The target is the transcription elongation factor GreA from Nocardioidaceae.

Target sequence: MSEQTSAAVWLTQAKFDELKAELEELRGPTRSMIVKRVSDARDEGDLKENAGYHAARDELGKIDGRIQQLSEMLERAQVGETPADDGVVEPGMKVTVNLVGLDFEETFLFGAREMAGDDIKVYSPQSPLGQAIDGAKRGDTVTYTLPNGKEQQAEIVDAVPYSG

Starting binder sequence: SEAARRIFELLRRAAEDDDYDSLFDVVAEDEELAAAFIDLLETLQDDLRDALADFLREVRIGLLSEEEREEPKSELAERFKYQFGYPEEYAQ

Co-folded model of the target and the binder:
């Protein structure tokens, strides 16, 4: 739930603009309106029995939490920079792996799940597979440990910058 | 409900361990869990069932971080939390 200190978050410009617009709306107009509702409810003088006051206080808390989350994410964002097209896996790449022995290929955007969309799955650098392939090169075979403790090999079939 | 949350946790653990036989043994010995498991199977919509299968596969083959396995952020997670134990937390 709360964000841990982590590596930079790769975002397209469009996603960054969307999240920044949400932050500005929450931090400015929306918060001001809720603060006014809390203040108005308080001036009525019966805070223990005022459902509107408690609802506004709860909503303000939720808004402040979201503001914090967005602010921290956007401070770490790497926006609009396409990774180098050098076959080295890094966040922002569209990566295809073959899970050796499973005869299974998976293509995904390597990055934060906030980038998830209708047309491509997103897998995180913090996943077992993600940790193994981060920094590896096209053509490499890496080994990672499955949750059940067994080892699995993944061959990096392709790694190209994601263009959206 | 508590039984539905228990079933989801058992499913996640079975995927992590790649061991569904142990799951079925536990469910078979507990009438309340068995009833909840059957109810889950009968009430899941096809798209939610497919999304659950995808999630469990992703857990098993190591495509999700620890945080993502415990607190999924997909439509699946939201629908499961609404249906099986967290309705007030997801009212918009």
């Amino acid at each position: 739930m709360s964000e841990q200190t982590s590596a930079a978050v790769w975002l397209t410009q469009a996603k960054f603009d969307e999240l920044k617009a949400e932050l500005e709306e929450l931090r400015g107009p929306t918060r001001s309106m809720i603060v006014k509702r809390v203040s108005d409810a308080r001036d009525e003088g019966d805070l223990k029995e005022n459902a509107g006051y408690h609802a506004a206080r709860d909503e303000l808390g939720k808004i402040d939490g979201r503001i914090q989350q967005l602010s921290e994410m956007l401070e770490r964002a790497q926006v609009g920079e396409t990774p180098a097209d050098d076959g080295v896996v890094e966040p922002g790449m569209k990566v295809t792996v073959n899970l050796v022995g499973l005869d299974f290929e998976e293509t995904f955007l390597f990055g934060a799940r906030e980038m998830a969309g209708d047309d491509i799955k997103v897998y995180s650098p913090q996943s077992p597979l993600g940790q193994a392939i981060d920094g590896a090169k096209r053509g490499d075979t890496v080994t990672y440990t499955l949750p059940n403790g067994k080892e699995q090999q993944a061959e990096i079939v392709d790694a190209v910058p994601y263009s959206g | 409900s508590e039984a539905a949350r228990r079933i989801f946790e058992l499913l996640r653990r079975a995927a992590e361990d790649d061991d569904y036989d142990s799951l079925f043994d536990v469910v078979a010995e507990d009438e309340e869990l068995a009833a909840a498991f059957i109810d889950l199977l009968e009430t899941l919509q096809d798209d939610l069932r497919d999304a659950l299968a995808d999630f469990l596969r992703e857990v098993r083959i190591g495509l999700l971080s620890e945080e993502e396995r415990e607190e999924p952020k997909s439509e699946l997670a939201e629908r499961f939390k609404y249906q099986f134990g967290y309705p007030e937390e997801y009212a918009q």

Nothing was measured in the lab: all structures were computed, and each effect was judged from the predicted interface.

The first variant carried Asp21Glu and Glu67Lys in the binder, and the modelled interface improved. Neither position, in helices 2 and 5 respectively, held a steady target contact before or after, and binder Leu64 even lost its packing against target Tyr123. The contacts therefore did not explain the gain. Both mutations entered the baseline.

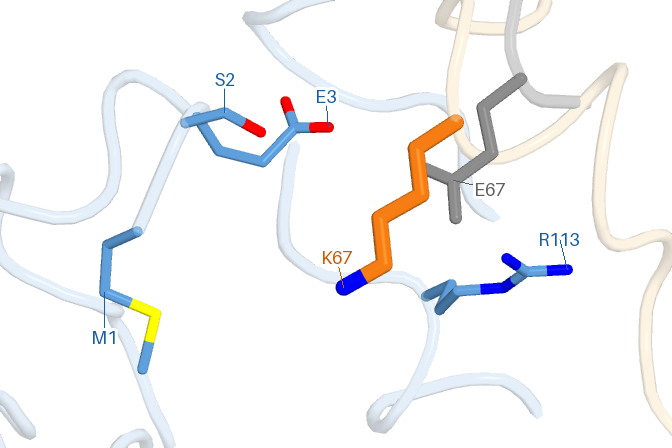
Glu67Lys near target Met1, Ser2, Glu3 and Arg113, with the old side chain in gray, the new one in orange and target residues in blue. The close-ups each come from a single predicted structure, whose polar contacts are dashed; only those that persist from model to model count as bonds in the text.

With Asp17Phe and Arg60Ile, predicted binding was much weaker. Asp17, in helix 1, had only grazed target Asn148, and Arg60, in helix 4, had only grazed target Leu146 and Pro147. Once both charged side chains became hydrophobic, the binder could no longer be placed with confidence. Such faint contacts gave little reason for so large a loss, and the baseline stood.

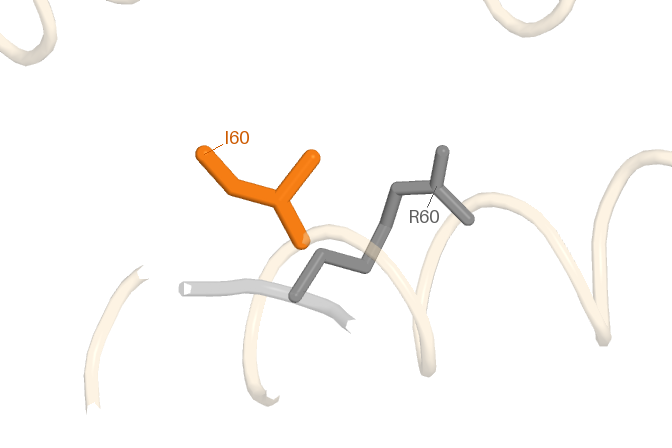
Arg60Ile, with no target residue close enough to be drawn.

Combining Leu63Ala, Glu68Asp and Lys73Glu was expected to reduce affinity. Leu63, in the loop after helix 4, had packed against target Phe104, Tyr123 and Leu129, whereas the small alanine reached only Tyr123. In helix 5, Asp68 still leaned on target Arg113, while Glu73 lost the lysine's faint contact with it.

Elsewhere, binder Ile61 gained packing with target Glu106, but binder Glu16 let go of target Pro147 and Asn148, and binder Glu58 lost its hydrogen bond to target Tyr123. Poorer filling of the hydrophobic patch was a plausible cause, though not an isolated one. The variant was dropped.

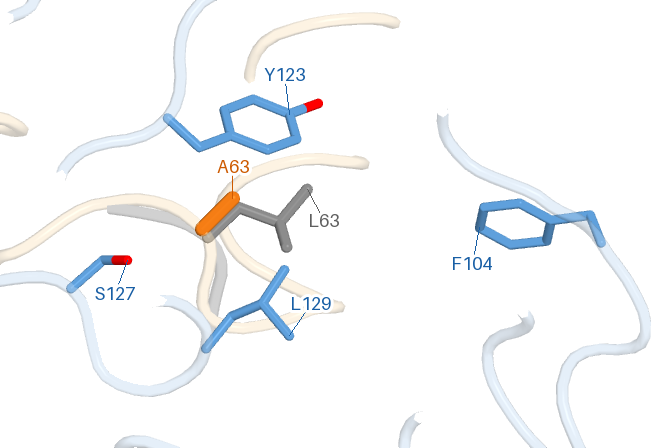
Leu63Ala with target Phe104, Tyr123, Ser127 and Leu129.

Asp54Trp with Leu64Phe made the modelled interface deteriorate sharply. Asp54, in helix 4, had been just within reach of target Lys121, and the loop residue Leu64 had brushed target Ser127 and Pro128. No reliable complex emerged with the two aromatic rings. Their bulk may have been hard to accommodate, and tryptophan also removed a negative charge near the lysine. Neither was kept.

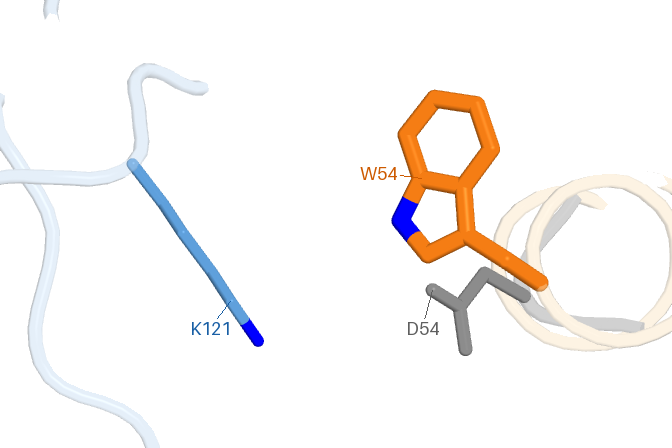
Asp54Trp with target Lys121.

The next variant introduced Arg60Tyr, Glu71Tyr and Lys73Arg, and predicted binding became far weaker. In helix 5, Glu71 had made a backbone hydrogen bond to target Arg113, which Lys73 touched lightly. The variant's position on the target was too uncertain to read new contacts. It was the second discarded variant to replace Arg60, although any of the three mutations could have contributed.

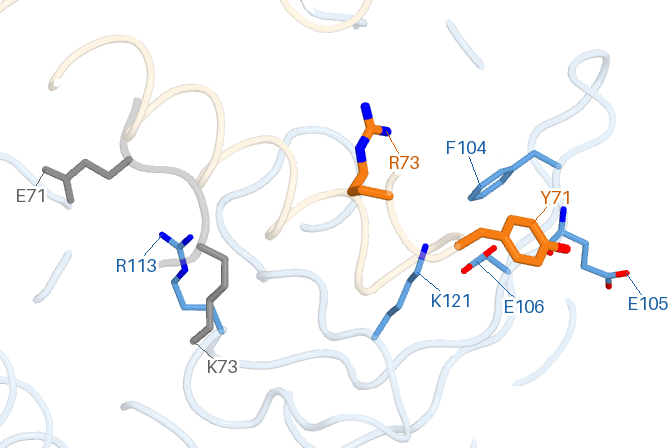
Lys73Arg and Glu71Tyr, laid onto the earlier design's pose, with target Phe104, Glu105, Glu106, Arg113 and Lys121.

Ile61Met and Gly62Leu together were expected to reduce affinity greatly. Ile61, at the end of helix 4, had packed against target Leu99 and Phe104 and made a backbone hydrogen bond to target Tyr144. Gly62 had opened the loop with a backbone-to-backbone hydrogen bond to target Leu129. No convincing binding mode remained. Glycine allows close approaches and backbone angles that other residues disfavor, so leucine may have disturbed this turn. The baseline was retained.

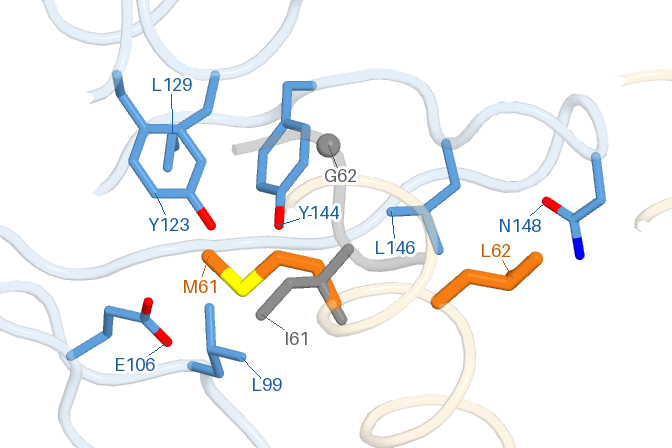
Ile61Met and Gly62Leu with target Leu99, Tyr123, Leu129 and Tyr144 among the surrounding residues.

When Thr43Gly was paired with Glu68Asp, predicted binding was stronger. Loop position 43 had no steady target contact in either form. Asp68 kept the packing against target Arg113 and added a hydrogen bond to target Ser124, perhaps because the shorter side chain positioned its carboxylate better. Binder Leu64 regained target Tyr123, while binder Glu16 lost target Pro147 and Asn148.

Glu68Asp had earlier appeared in a weaker variant without that hydrogen bond, so its value may have depended on the accompanying mutations. This pair joined the baseline.

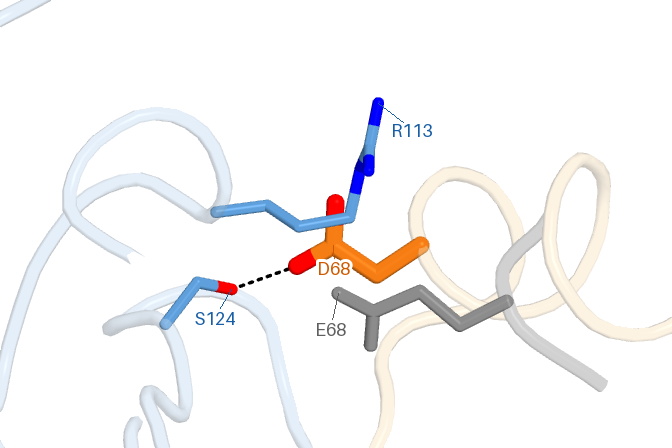
Glu68Asp with target Arg113 and Ser124.

The modelled interface deteriorated severely with Glu58Val and Arg60Phe. Glu58, in helix 4, had formed a salt bridge with target Lys121 and had both hydrogen-bonded to and packed against target Tyr123. Valine could supply neither polar interaction, which may partly explain why the binder found no dependable placement. Arg60 had again been replaced too, so the cause stayed ambiguous. The pair was set aside.

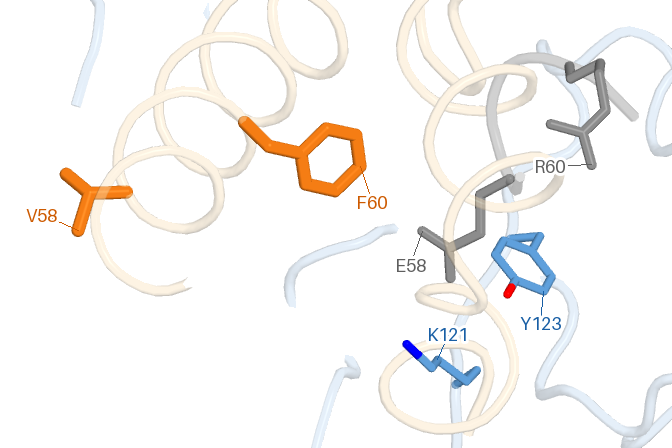
Glu58Val and Arg60Phe, laid onto the earlier design's pose, with target Lys121 and Tyr123.

For Arg60Ala with Gly62Asn, predicted binding was much weaker. The complex was too uncertain to show whether the backbone bond from position 62 to target Leu129 survived. Alanine added no bulk and asparagine was polar, so oversized hydrophobic groups could not account for every loss at these positions. The arginine, the glycine or both seemed to matter in their own right, and both stayed.

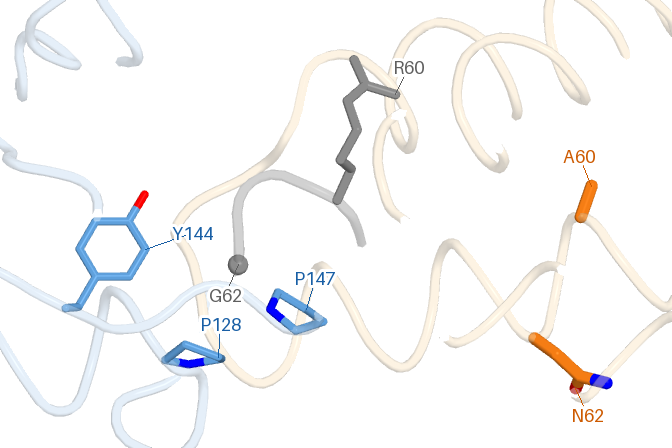
Gly62Asn and Arg60Ala, laid onto the earlier design's pose, with target Pro128, Tyr144 and Pro147.

A variant bearing Glu29Leu, Ile61Leu and Glu71Gln was expected to enhance affinity. In helix 2, Glu29 had scarcely reached target Asn148, whereas Leu29 packed against target Pro147, whose nonpolar ring suits a hydrophobic partner. Leu61 preserved the packing on target Leu99 and Phe104 and the backbone bond to target Tyr144. Position 71 had no steady contact before or after.

Binder Asp54 also gained a salt bridge with target Lys121. The two added contacts offered a reasonable explanation, though no single mutation could be credited. All three were carried into the baseline.

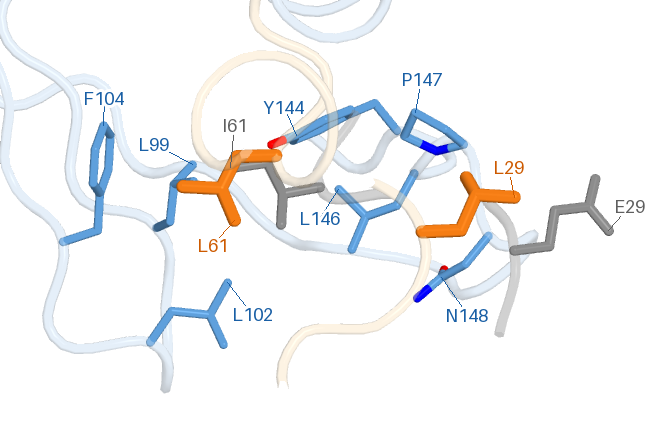
Ile61Leu and Glu29Leu with target Leu99, Phe104, Tyr144, Pro147 and Asn148 among their neighbors.

Leu61Met with Leu63Phe left predicted binding essentially unchanged. Met61 kept the backbone bond to target Tyr144 but traded target Leu99 and Phe104 for Leu102 and Gln152. Phe63 held on to target Tyr123 and Leu129, and added packing with Leu99 and Glu106 and a backbone hydrogen bond to Ser127. The larger ring may have covered what methionine vacated. Because Met61 was tolerated here, Gly62Leu became the likelier cause of the earlier loss. The baseline kept its leucines.

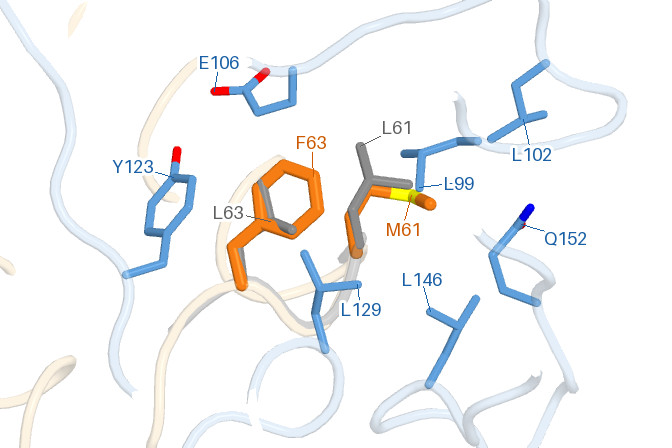
Leu63Phe and Leu61Met with target Leu99, Leu102, Glu106, Tyr123, Leu129 and Gln152.

Arg60Lys and Leu63Arg caused a large deterioration in the modelled interface. Lys60 skimmed target Leu146 and Pro147 just as arginine had. Arg63 formed a salt bridge with target Glu106, and packed against and hydrogen-bonded to target Tyr123. However, it lost target Leu129 and brought a positive charge close to target Lys121, while binder Leu64 slipped off Tyr123. The new polar bonds apparently did not pay for placing a charge in a hydrophobic site, though Lys60 may have shared the blame. Neither mutation was adopted.

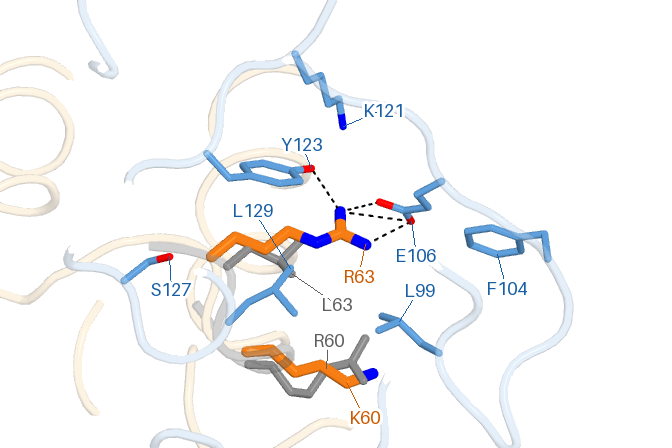
Leu63Arg and Arg60Lys with target Glu106, Lys121, Tyr123 and Leu129 among the nearby residues.

Predicted binding was far weaker with Glu58Phe, Val59Phe and Gly62Val, and no trustworthy complex was obtained. The mutations removed the carboxylate serving target Lys121 and Tyr123, enlarged a helix 4 residue that had only brushed target Pro147, and put a branched side chain in the glycine turn. Any of these could have been costly, and the baseline remained.

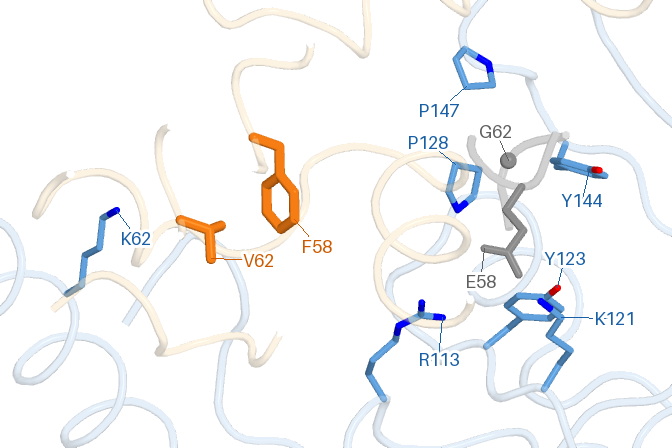
Gly62Val and Glu58Phe, laid onto the earlier design's pose, with target Lys121, Tyr123, Pro128 and Tyr144 among the residues drawn.

Introducing Glu58Arg and Leu64Ala was expected to reduce affinity. Arg58 still packed against target Tyr123 but lost the hydrogen bond to it and the salt bridge to target Lys121, as might be expected from reversing the charge. Ala64 gave up Tyr123 and only grazed target Ser127 and Pro128. Binder Asp68 also lost its bond to target Ser124. The variant was not taken forward.

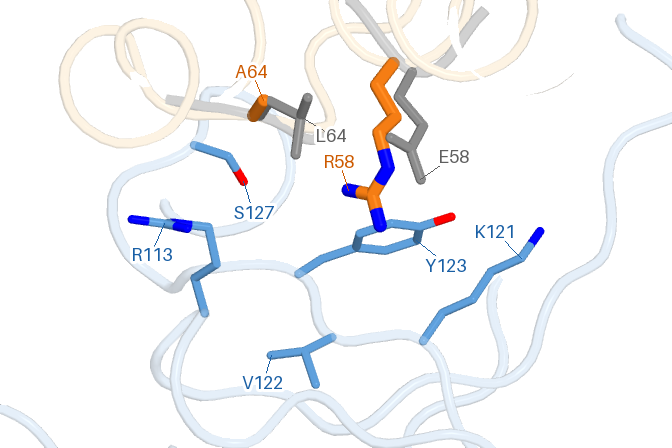
Glu58Arg and Leu64Ala with target Arg113, Lys121, Val122, Tyr123 and Ser127.

With Leu29Val, Glu58Phe and Arg69Glu, the modelled interface deteriorated. Val29 packed against both Pro147 and Asn148 of the target, while Glu69, in helix 5, lost the arginine's marginal contact with Pro147. Phe58 made only glancing contact with target Lys121 and Tyr123. Binder Asp54, Leu64 and Asp68 also lost their respective links to target Lys121, Tyr123 and Ser124, suggesting that Glu58 had helped to seat this whole stretch. The baseline was left unchanged.

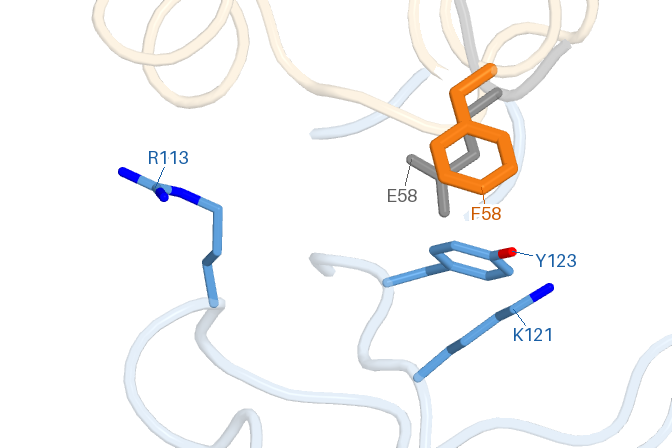
Glu58Phe with target Arg113, Lys121 and Tyr123.

Leu29Phe, Glu58Arg and Gly62Ile together made predicted binding much weaker. They altered the residues facing target Pro147, Lys121 and Leu129 at once, and the binder had no well-defined placement. Arg58 had previously allowed a complex, whereas no variant replacing Gly62 had, so the glycine was the leading suspect, although Phe29 was never tested separately. This variant was also discarded.

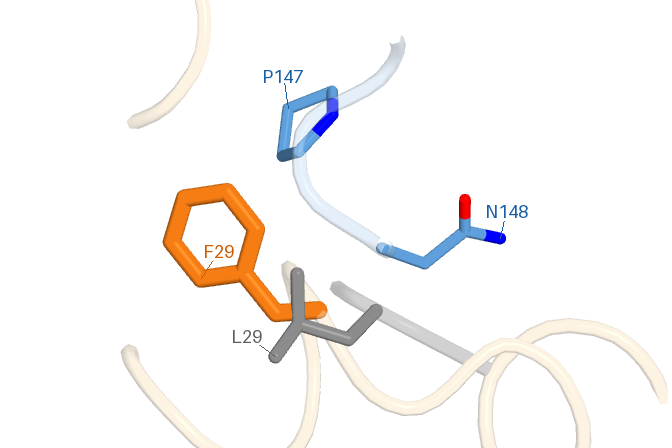
Leu29Phe, laid onto the earlier design's pose, with target Pro147 and Asn148.

The best design overall carried Asp21Glu, Glu29Leu, Thr43Gly, Ile61Leu, Glu67Lys, Glu68Asp and Glu71Gln. Its interface was modelled with confidence, and its predicted binding was much stronger than that of the starting design.

Final binder sequence: SEAARRIFELLRRAAEDDDYESLFDVVALDEELAAAFIDLLEGLQDDLRDALADFLREVRLGLLSEKDREQPKSELAERFKYQFGYPEEYAQ

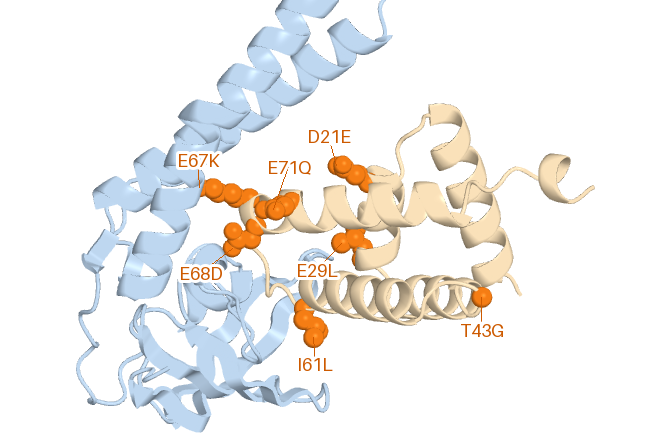
The final complex, with the target in pale blue, the binder in pale orange and side chains that differ from the start as orange spheres.

The predictions favored a binder that gripped GreA with helix 4 and the following loop. Hydrophobic residues suited binder position 61, against target Leu99 and Phe104, and positions 63 and 64, against target Tyr123, with 63 also reaching Leu129. Leucine served at all three, and at position 29 against target Pro147. Backbone hydrogen bonds from binder Leu61 and Gly62 held target Tyr144 and Leu129.

Around this core, the predictions favored acidic binder residues: Asp54 and Glu58 for target Lys121, with Glu58 also bonding to Tyr123, and Asp68 for target Ser124 and Arg113. Binder Arg57 paired with target Glu106 and packed on Phe104, and binder Ser65 rested against target Gln126, though neither was varied.

The predictions disfavored variants that replaced binder Gly62 or Glu58, put alanine or arginine at 63, or put alanine or phenylalanine at 64. Every variant replacing Arg60 also fared much worse, despite that residue's sparse contacts. Since mutations always came in groups, these preferences remained inferences from recurring patterns.